# Shaping a nanobody against a Cytophagales sulfurtransferase

The target is a sulfurtransferase from Cytophagales, or possibly one domain of it.

Target sequence: MSTHTYTDITLPELEELRNQPHTAIVDVRDEWEFDEFNIGGLNIPLPDIRARKAEILPYQTLIVICTNGVRSRVAAKDLRRQAEFQDQTIYHLHGGIIEAVD

The site mixes helix and loop, with hydrophobic residues such as the target's F37, I39 and I98 alongside several glutamates. The binder is a nanobody, initially without a reliably modelled binding position.

Starting sequence: QVQLQESGGGLVQSGGSLRLSCAASRNISSILAMGWYRQAPGNQRELVASIFYVGSTRYVDSVKGRFTISRDIAENTVYLQMNSLNPEDTAVYYCKGYVIRGGDIVSYWGKGTQVTVSS

Folding the sequences together gives this model.
Amino acid sequence: MSTHTYTDITLPELEELRNQPHTAIVDVRDEWEFDEFNIGGLNIPLPDIRARKAEILPYQTLIVICTNGVRSRVAAKDLRRQAEFQDQTIYHLHGGIIEAVD
Amino acid sequence: QVQLQESGGGLVQSGGSLRLSCAASRNISSILAMGWYRQAPGNQRELVASIFYVGSTRYVDSVKGRFTISRDIAENTVYLQMNSLNPEDTAVYYCKGYVIRGGDIVSYWGKGTQVTVSS
């Protein structure tokens, strides 16, 4: 059985991929974190991902991010296991927004 | 701590240009992001442009094509080139820096520089 997992990417790869058609960045941090600082995309806090999946279903490619990669890995795994997301490409920003600085 | 000092504000006629500078007290390549914000009288402070550590940039829609954020790592300085200015761009412009402290993103503000665009 081939795995329908997500693919870890780097921030430079994210910057190239985000410009592709039907692609969305999904930032799963809390709203206050996104309001303070973000790199764009959609903000859907991790606890709300399942309830708000209609907002991301139209995209063919999802790039899931958070501060350090922990919440976003949980979200990426959860989305991949849902029947509605079996055909999408799911990328995960390895180490999150802060990885590339330290 | 990061200390930020803005300069380059002033009075300019509509259609003109200004270049704002933000000098940082530490190497800007170690800062997660730098951004420019502005606040007009009676309004909330709003993001104008930001530059991420890898060099990628982001702009609010109202300034796209007119403003350019850039950095000079050797001079520890971030710039905002503002072209085709109009009176709605009148505001105090603030530099903001984002650093990582203990796994969290923490921010620091500059003191601001006034930009006034006359008709």

All structures and binding effects here are computed, and none has been measured. Numbering is sequential along each chain and follows no antibody scheme. Substitutions always belong to the nanobody, and each round is compared with the parent sequence, the best design so far.

## 1. Y98H/G103S

Y98H/G103S leaves predicted affinity essentially unchanged. Neither version settles convincingly on the target, so these CDR3 substitutions offer no contacts to interpret, and the parent stays.

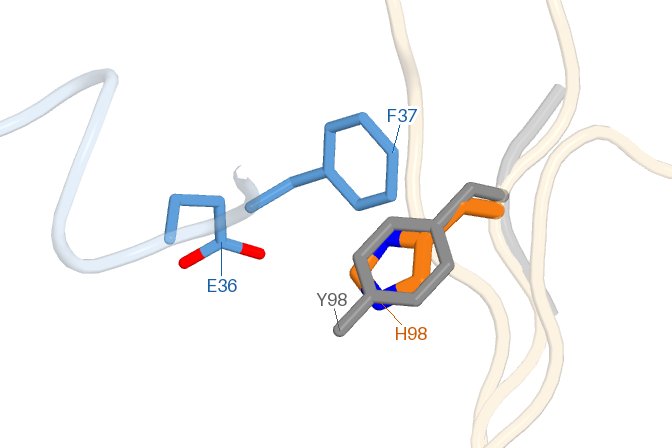
Y98H near target E36 and F37, with the old side chain gray, the new one orange and target residues blue. In every panel, a dashed line is a polar contact in that particular model; the text counts only contacts that most of the models share.

## 2. F52Y/K96H

With F52Y/K96H, predicted affinity falls. The pair adds a hydroxyl in CDR2 and removes a dependable positive charge from CDR3, but the placement remains too uncertain to explain the loss. Both are dropped.

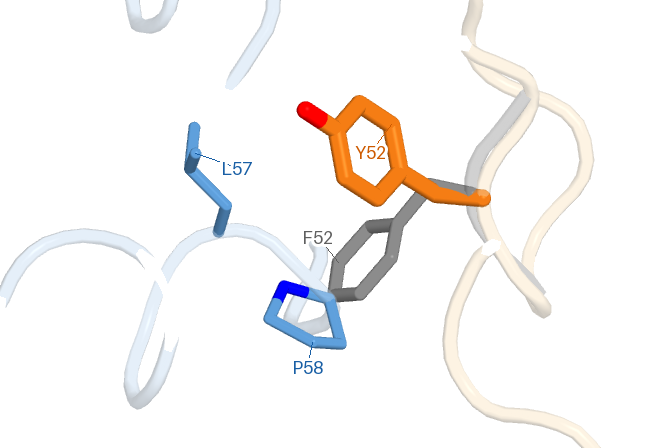
F52Y near target L57 and P58, with the old binder overlaid on the new pose.

## 3. Y98F/I100P

Y98F/I100P makes the modelled interaction much stronger, and a well-defined complex emerges. In CDR3, F98 lies against target E36 and F37, while P100 meets target I98 and V101. Shedding the hydroxyl may ease burial of the ring, and proline may stiffen the loop, though their contributions cannot be separated. This becomes the parent sequence.

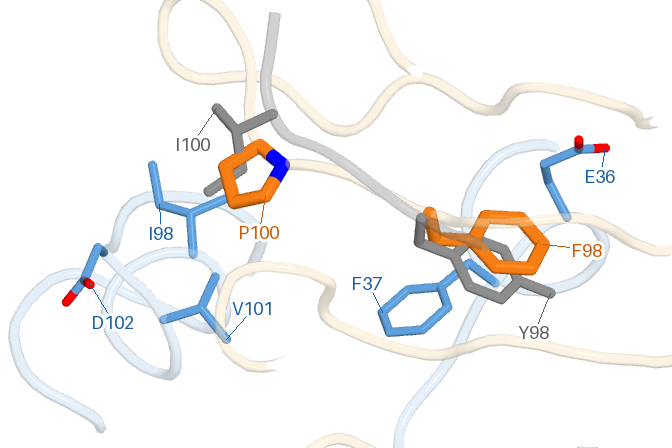
I100P and Y98F with target E36, F37, I98, V101 and D102.

## 4. I31F

Predicted affinity rises with I31F, which is carried forward. The CDR1 isoleucine only grazes target V101, and the phenylalanine makes no persistent target contact. The contacts do not explain the gain, which may come from an effect on loop shape.

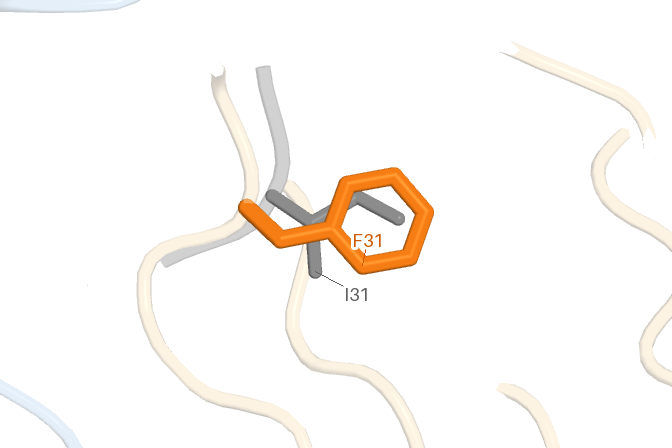
I31F, with the old binder overlaid on the new pose and no target residue close enough to draw.

## 5. S30I/F52Y/V54P

The modelled interaction gets much weaker with S30I/F52Y/V54P. F52 lay against target D35, F37 and N38, whereas Y52 contacts I39 and hydrogen-bonds to E15 and R18. P54 loses the valine's contact with target G40, and position 30 still just brushes V101. Binder I105 leaves target F37, and binder R58 approaches the like-charged target R18. The new hydrogen bonds apparently cannot pay for this rearrangement.

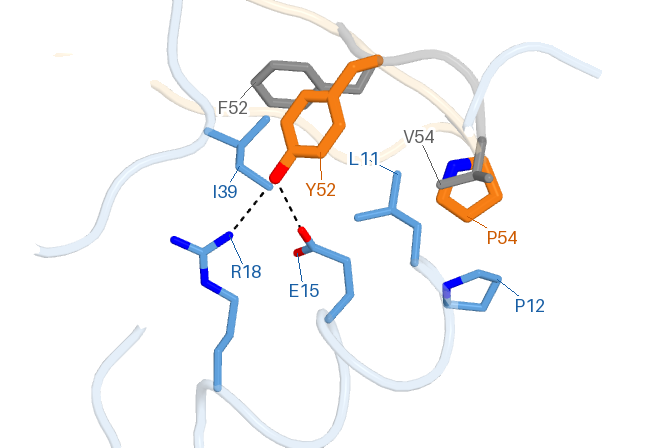
F52Y and V54P with target L11, P12, E15, R18 and I39, the old binder overlaid on the new pose.

## 6. S30N/F98M

S30N/F98M lowers predicted affinity. Position 30 stays marginal, and M98 keeps the ring's partners, target E36 and F37. A flexible methionine may fit them less well than a flat ring. Added contacts, including a hydrogen bond from the binder's G103 backbone to target N68, do not rescue the pair.

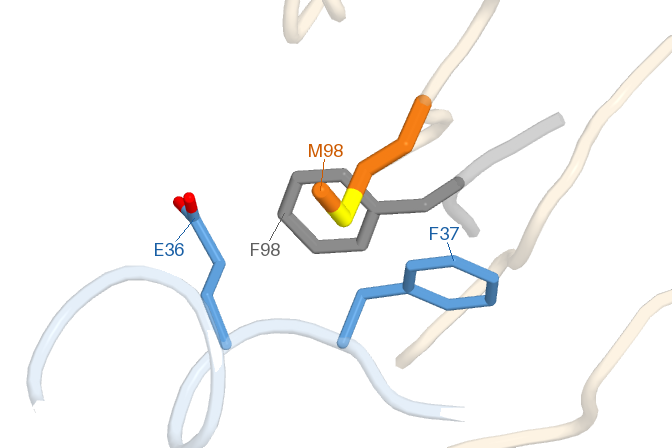
F98M beside target E36 and F37.

## 7. A33L/F98A

Predicted affinity falls sharply with A33L/F98A, and the complex is no longer reliably placed. Both parent residues touch target F37. One substitution adds bulk there and the other removes a ring, so either could spoil the fit.

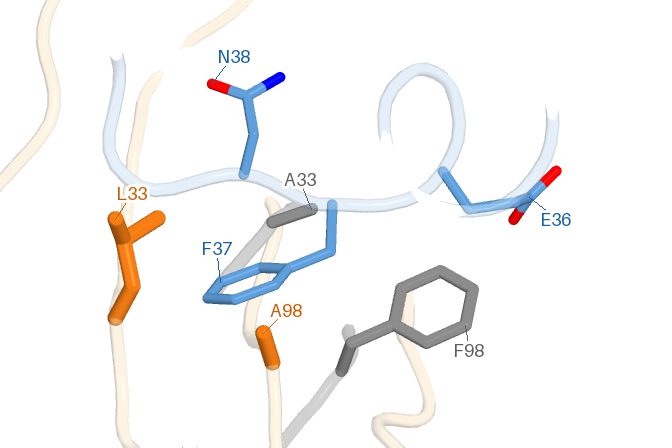
F98A and A33L with target E36, F37 and N38.

## 8. Y53E/G102H/I105F

Y53E/G102H/I105F greatly weakens the modelled interaction and leaves the pose uncertain. Y53 had hydrogen-bonded to target E15 and contacted I39 and V101, so a glutamate here could repel its former partner. I105 had rested on target F37 and I98, while G102 had no lasting contact. No single substitution can be blamed.

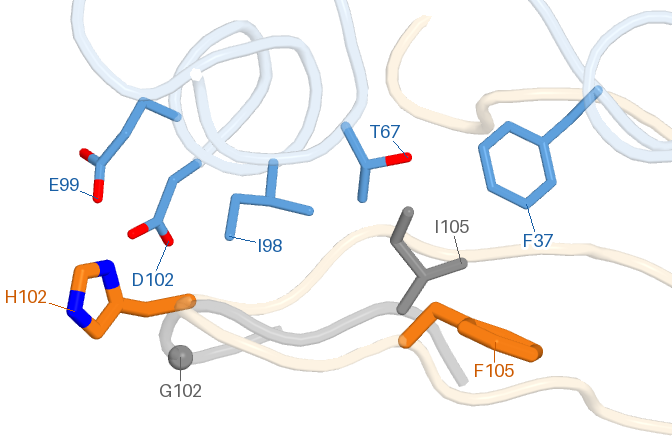
I105F and G102H with target F37, T67, I98, E99 and D102, the variant overlaid on the earlier design's pose.

## 9. A33G/F52L/R101E

A33G/F52L/R101E brings a large rise in predicted affinity. G33 eases away from target F37, and L52 contacts F37 and I39 where the phenylalanine met D35, F37 and N38. Position 101 of the binder makes no stable contact either way. Smaller side chains may let F37 seat better, and Y53 now reaches target L11. Although binder I105 leaves target I98 and binder D104 nears the like-charged target E33, all three substitutions join the parent sequence.

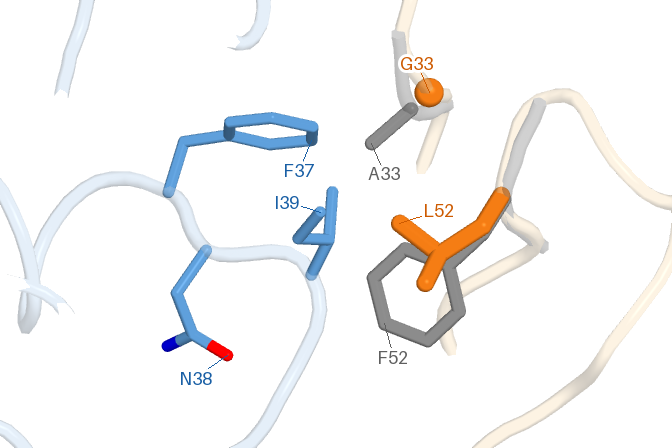
F52L and A33G with target F37, N38 and I39, the old binder overlaid on the new pose.

## 10. L32M/D104G

With L32M/D104G, the modelled interaction gets much weaker. M32 keeps the leucine's contacts with target F37, I97 and V101 and adds I98. G104 removes the potential repulsion with target E33, while binder I105 trades target T67 for I98. These changes look harmless, so the cost may lie in added flexibility.

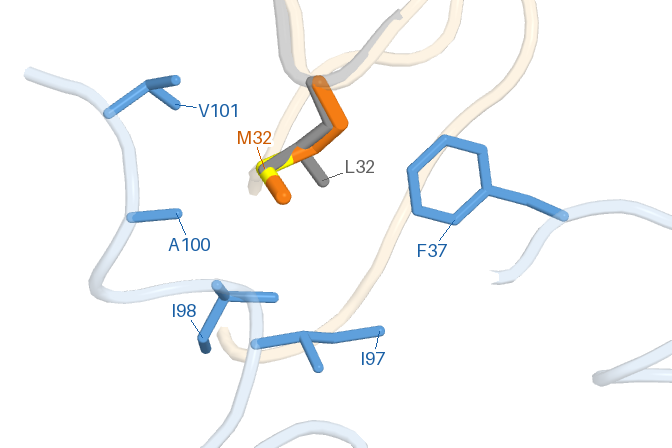
L32M among target F37, I97, I98, A100 and V101.

## 11. L52F/P100V

Predicted affinity drops steeply with L52F/P100V. The partners are unchanged: target F37 and I39 for position 52, and I98 and V101 for position 100. Extra bulk in CDR2 or the loss of proline's backbone restraint could be responsible, but the contacts do not say which.

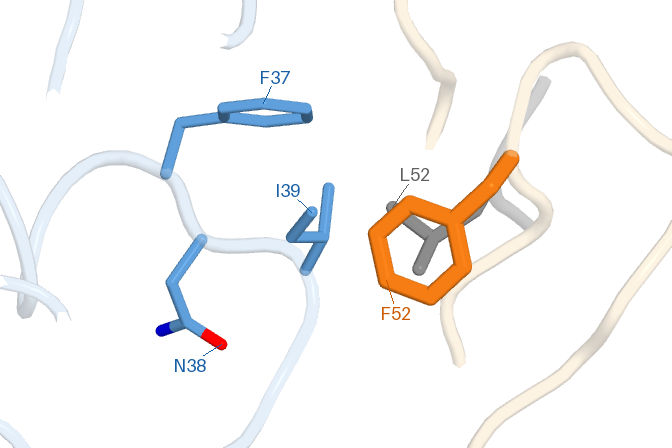
L52F beside target F37, N38 and I39.

## 12. S29G/F98L/P100R

S29G/F98L/P100R weakens the modelled interaction severely, and no dependable pose remains. S29 only skimmed target V101, so the likelier causes are losing the ring against target F37 and putting a charge where proline met the hydrophobic I98 and V101.

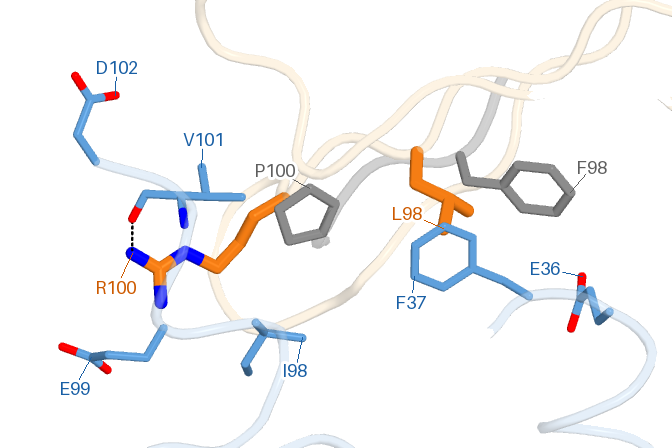
P100R and F98L with target E36, F37, I98, E99, V101 and D102.

## 13. L32W/F98V/G103N

A large fall in predicted affinity follows L32W/F98V/G103N, again with an unresolved placement. Tryptophan may overfill the leucine's space among target F37, I97 and V101, while valine offers less surface than F98. G103, which lightly touched target T67, N68 and I98, also gains a side chain.

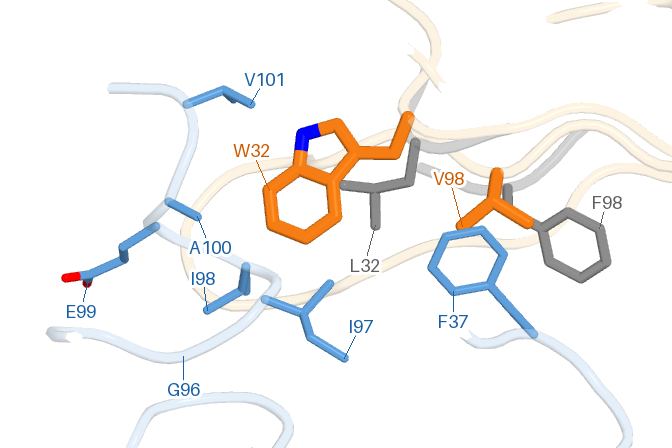
L32W and F98V with target F37, G96, I97, I98, E99, A100 and V101.

## 14. R58V

R58V alone lowers predicted affinity. The CDR2 arginine hydrogen-bonds to both the side chain and backbone of target N38. Valine is short, nonpolar and loses touch with the target, which suggests that those bonds matter.

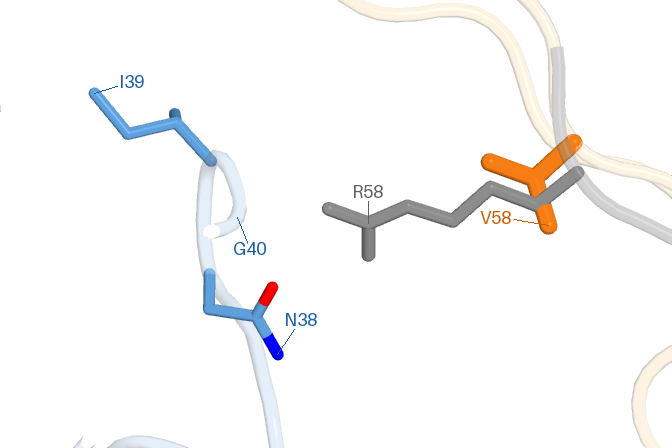
R58V near target N38, I39 and G40.

## 15. F98S

The modelled interaction gets weaker with F98S. Serine still touches target F37 but loses E36, and binder K96 exchanges its salt bridge with E36 for a hydrogen bond to that residue's backbone. The ring thus appears to supply packing and support the neighbouring ion pair. New contacts from binder I105 to target I97 and I98 do not compensate.

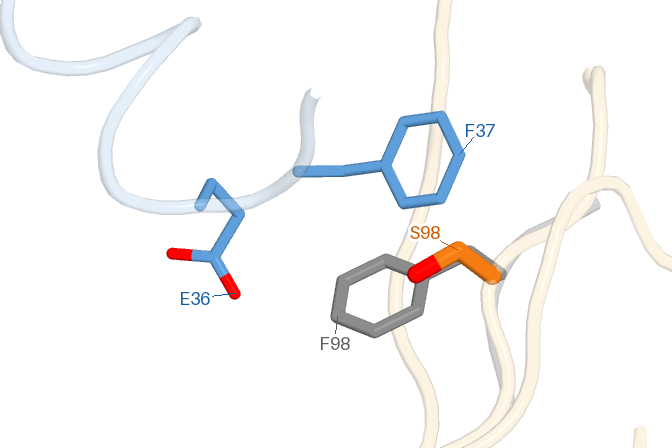
F98S beside target E36 and F37.

## 16. S30R/L32E

S30R/L32E cuts predicted affinity heavily and leaves the binding position in doubt. S30 is peripheral, but L32 sits among target F37, I97 and V101. Burying a carboxylate there is the more plausible problem, though it is not tested alone.

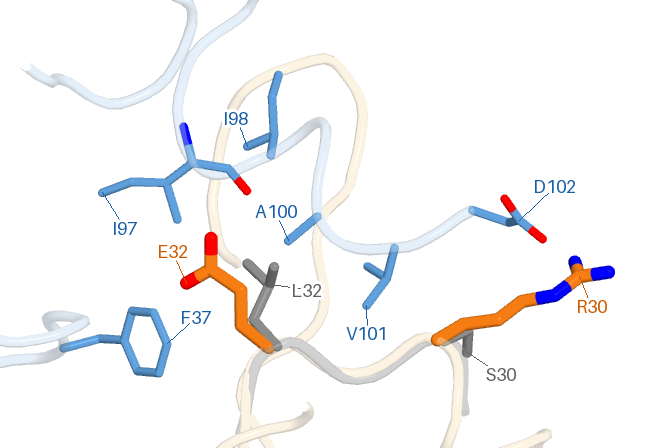
L32E and S30R with target F37, I97, I98, A100, V101 and D102, the variant overlaid on the earlier design's pose.

## 17. G33V

G33V makes the modelled interaction much weaker. Valine presses against target F37, which glycine scarcely touched, and binder L52 loses its own contact with that ring. The branched side chain seems to crowd out a better arrangement, consistent with the loss when A33L was tried with F98A.

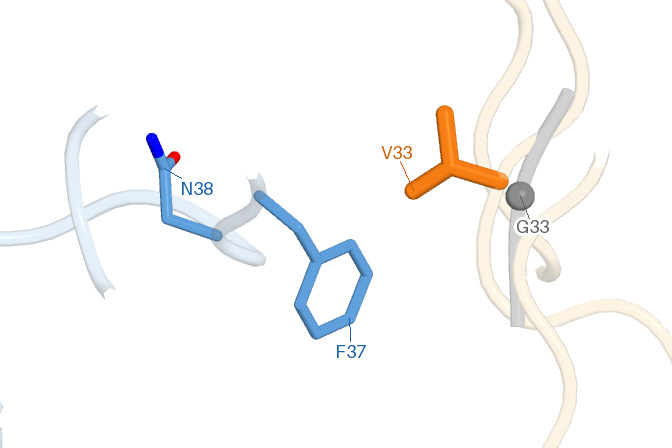
G33V beside target F37 and N38.

## 18. S30N

Predicted affinity holds about level with S30N, and the parent stays. Asparagine grazes target D102 as well as V101, as expected of a tolerant edge position. This points to F98M as the likelier cause in round 6, although the parent differed then.

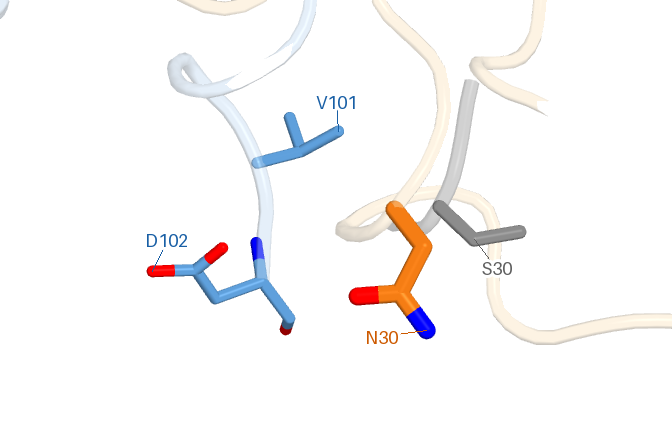
S30N near target V101 and D102.

## 19. F98I/P100M

With F98I/P100M, predicted affinity falls a long way and the pose becomes unreliable. Both replacements are hydrophobic, so greasiness alone seems insufficient: the flat ring against target F37 and the rigid proline against I98 and V101 probably matter for their shapes.

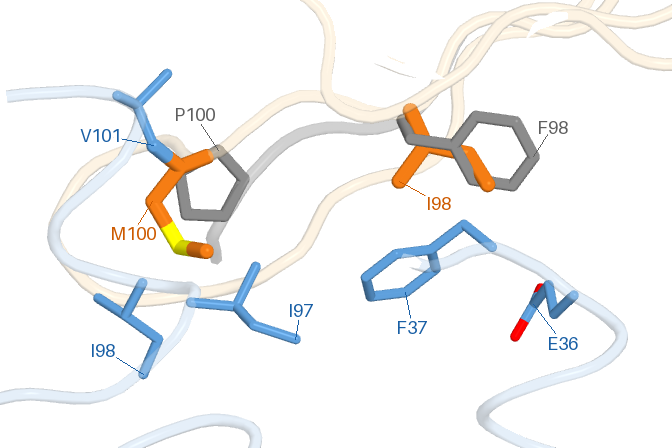
F98I and P100M with target E36, F37, I97, I98 and V101.

## What the target wants

The best design comes from round 9 and carries I31F/A33G/F52L/Y98F/I100P/R101E. Its interface is confidently modelled, and its predicted affinity is far above that of the start.

Final sequence: QVQLQESGGGLVQSGGSLRLSCAASRNISSFLGMGWYRQAPGNQRELVASILYVGSTRYVDSVKGRFTISRDIAENTVYLQMNSLNPEDTAVYYCKGFVPEGGDIVSYWGKGTQVTVSS

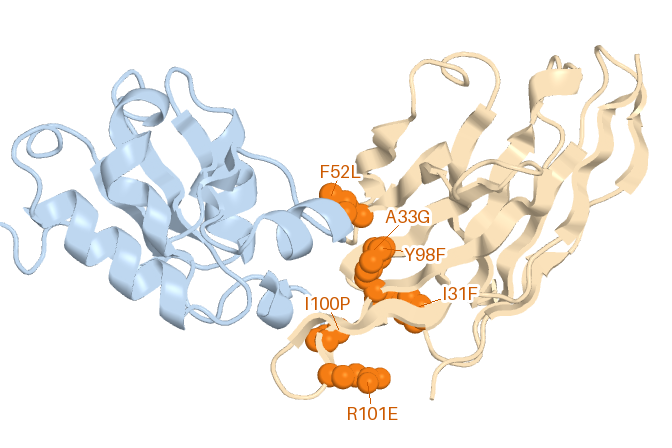
The final complex, with the target pale blue, the binder pale orange and side chains that differ from the start as orange spheres.

The predictions favor a close hydrophobic fit around target F37, built from binder L32, L52, F98 and I105, with glycine leaving room at position 33. Proline at binder position 100 covers target I98 and V101. The support for F98 and G33 includes single substitutions, whereas the other preferences here rest on combined changes. Binder F31 also helps, without a steady contact.

Around that core, the models favor polar side chains with specific partners. Binder R58 hydrogen-bonds to target N38, Y53 to target E15 and S107 to target E36, which also forms a salt bridge with binder K96.

The predictions argue against bulk at binder position 33, losing the phenylalanine at 98 or the arginine at 58 and, less directly, replacing P100 or putting charge at 32 or 53. Extra contacts alone are no sign of higher predicted affinity, which here seems to depend on how well the side chains fit together around target F37.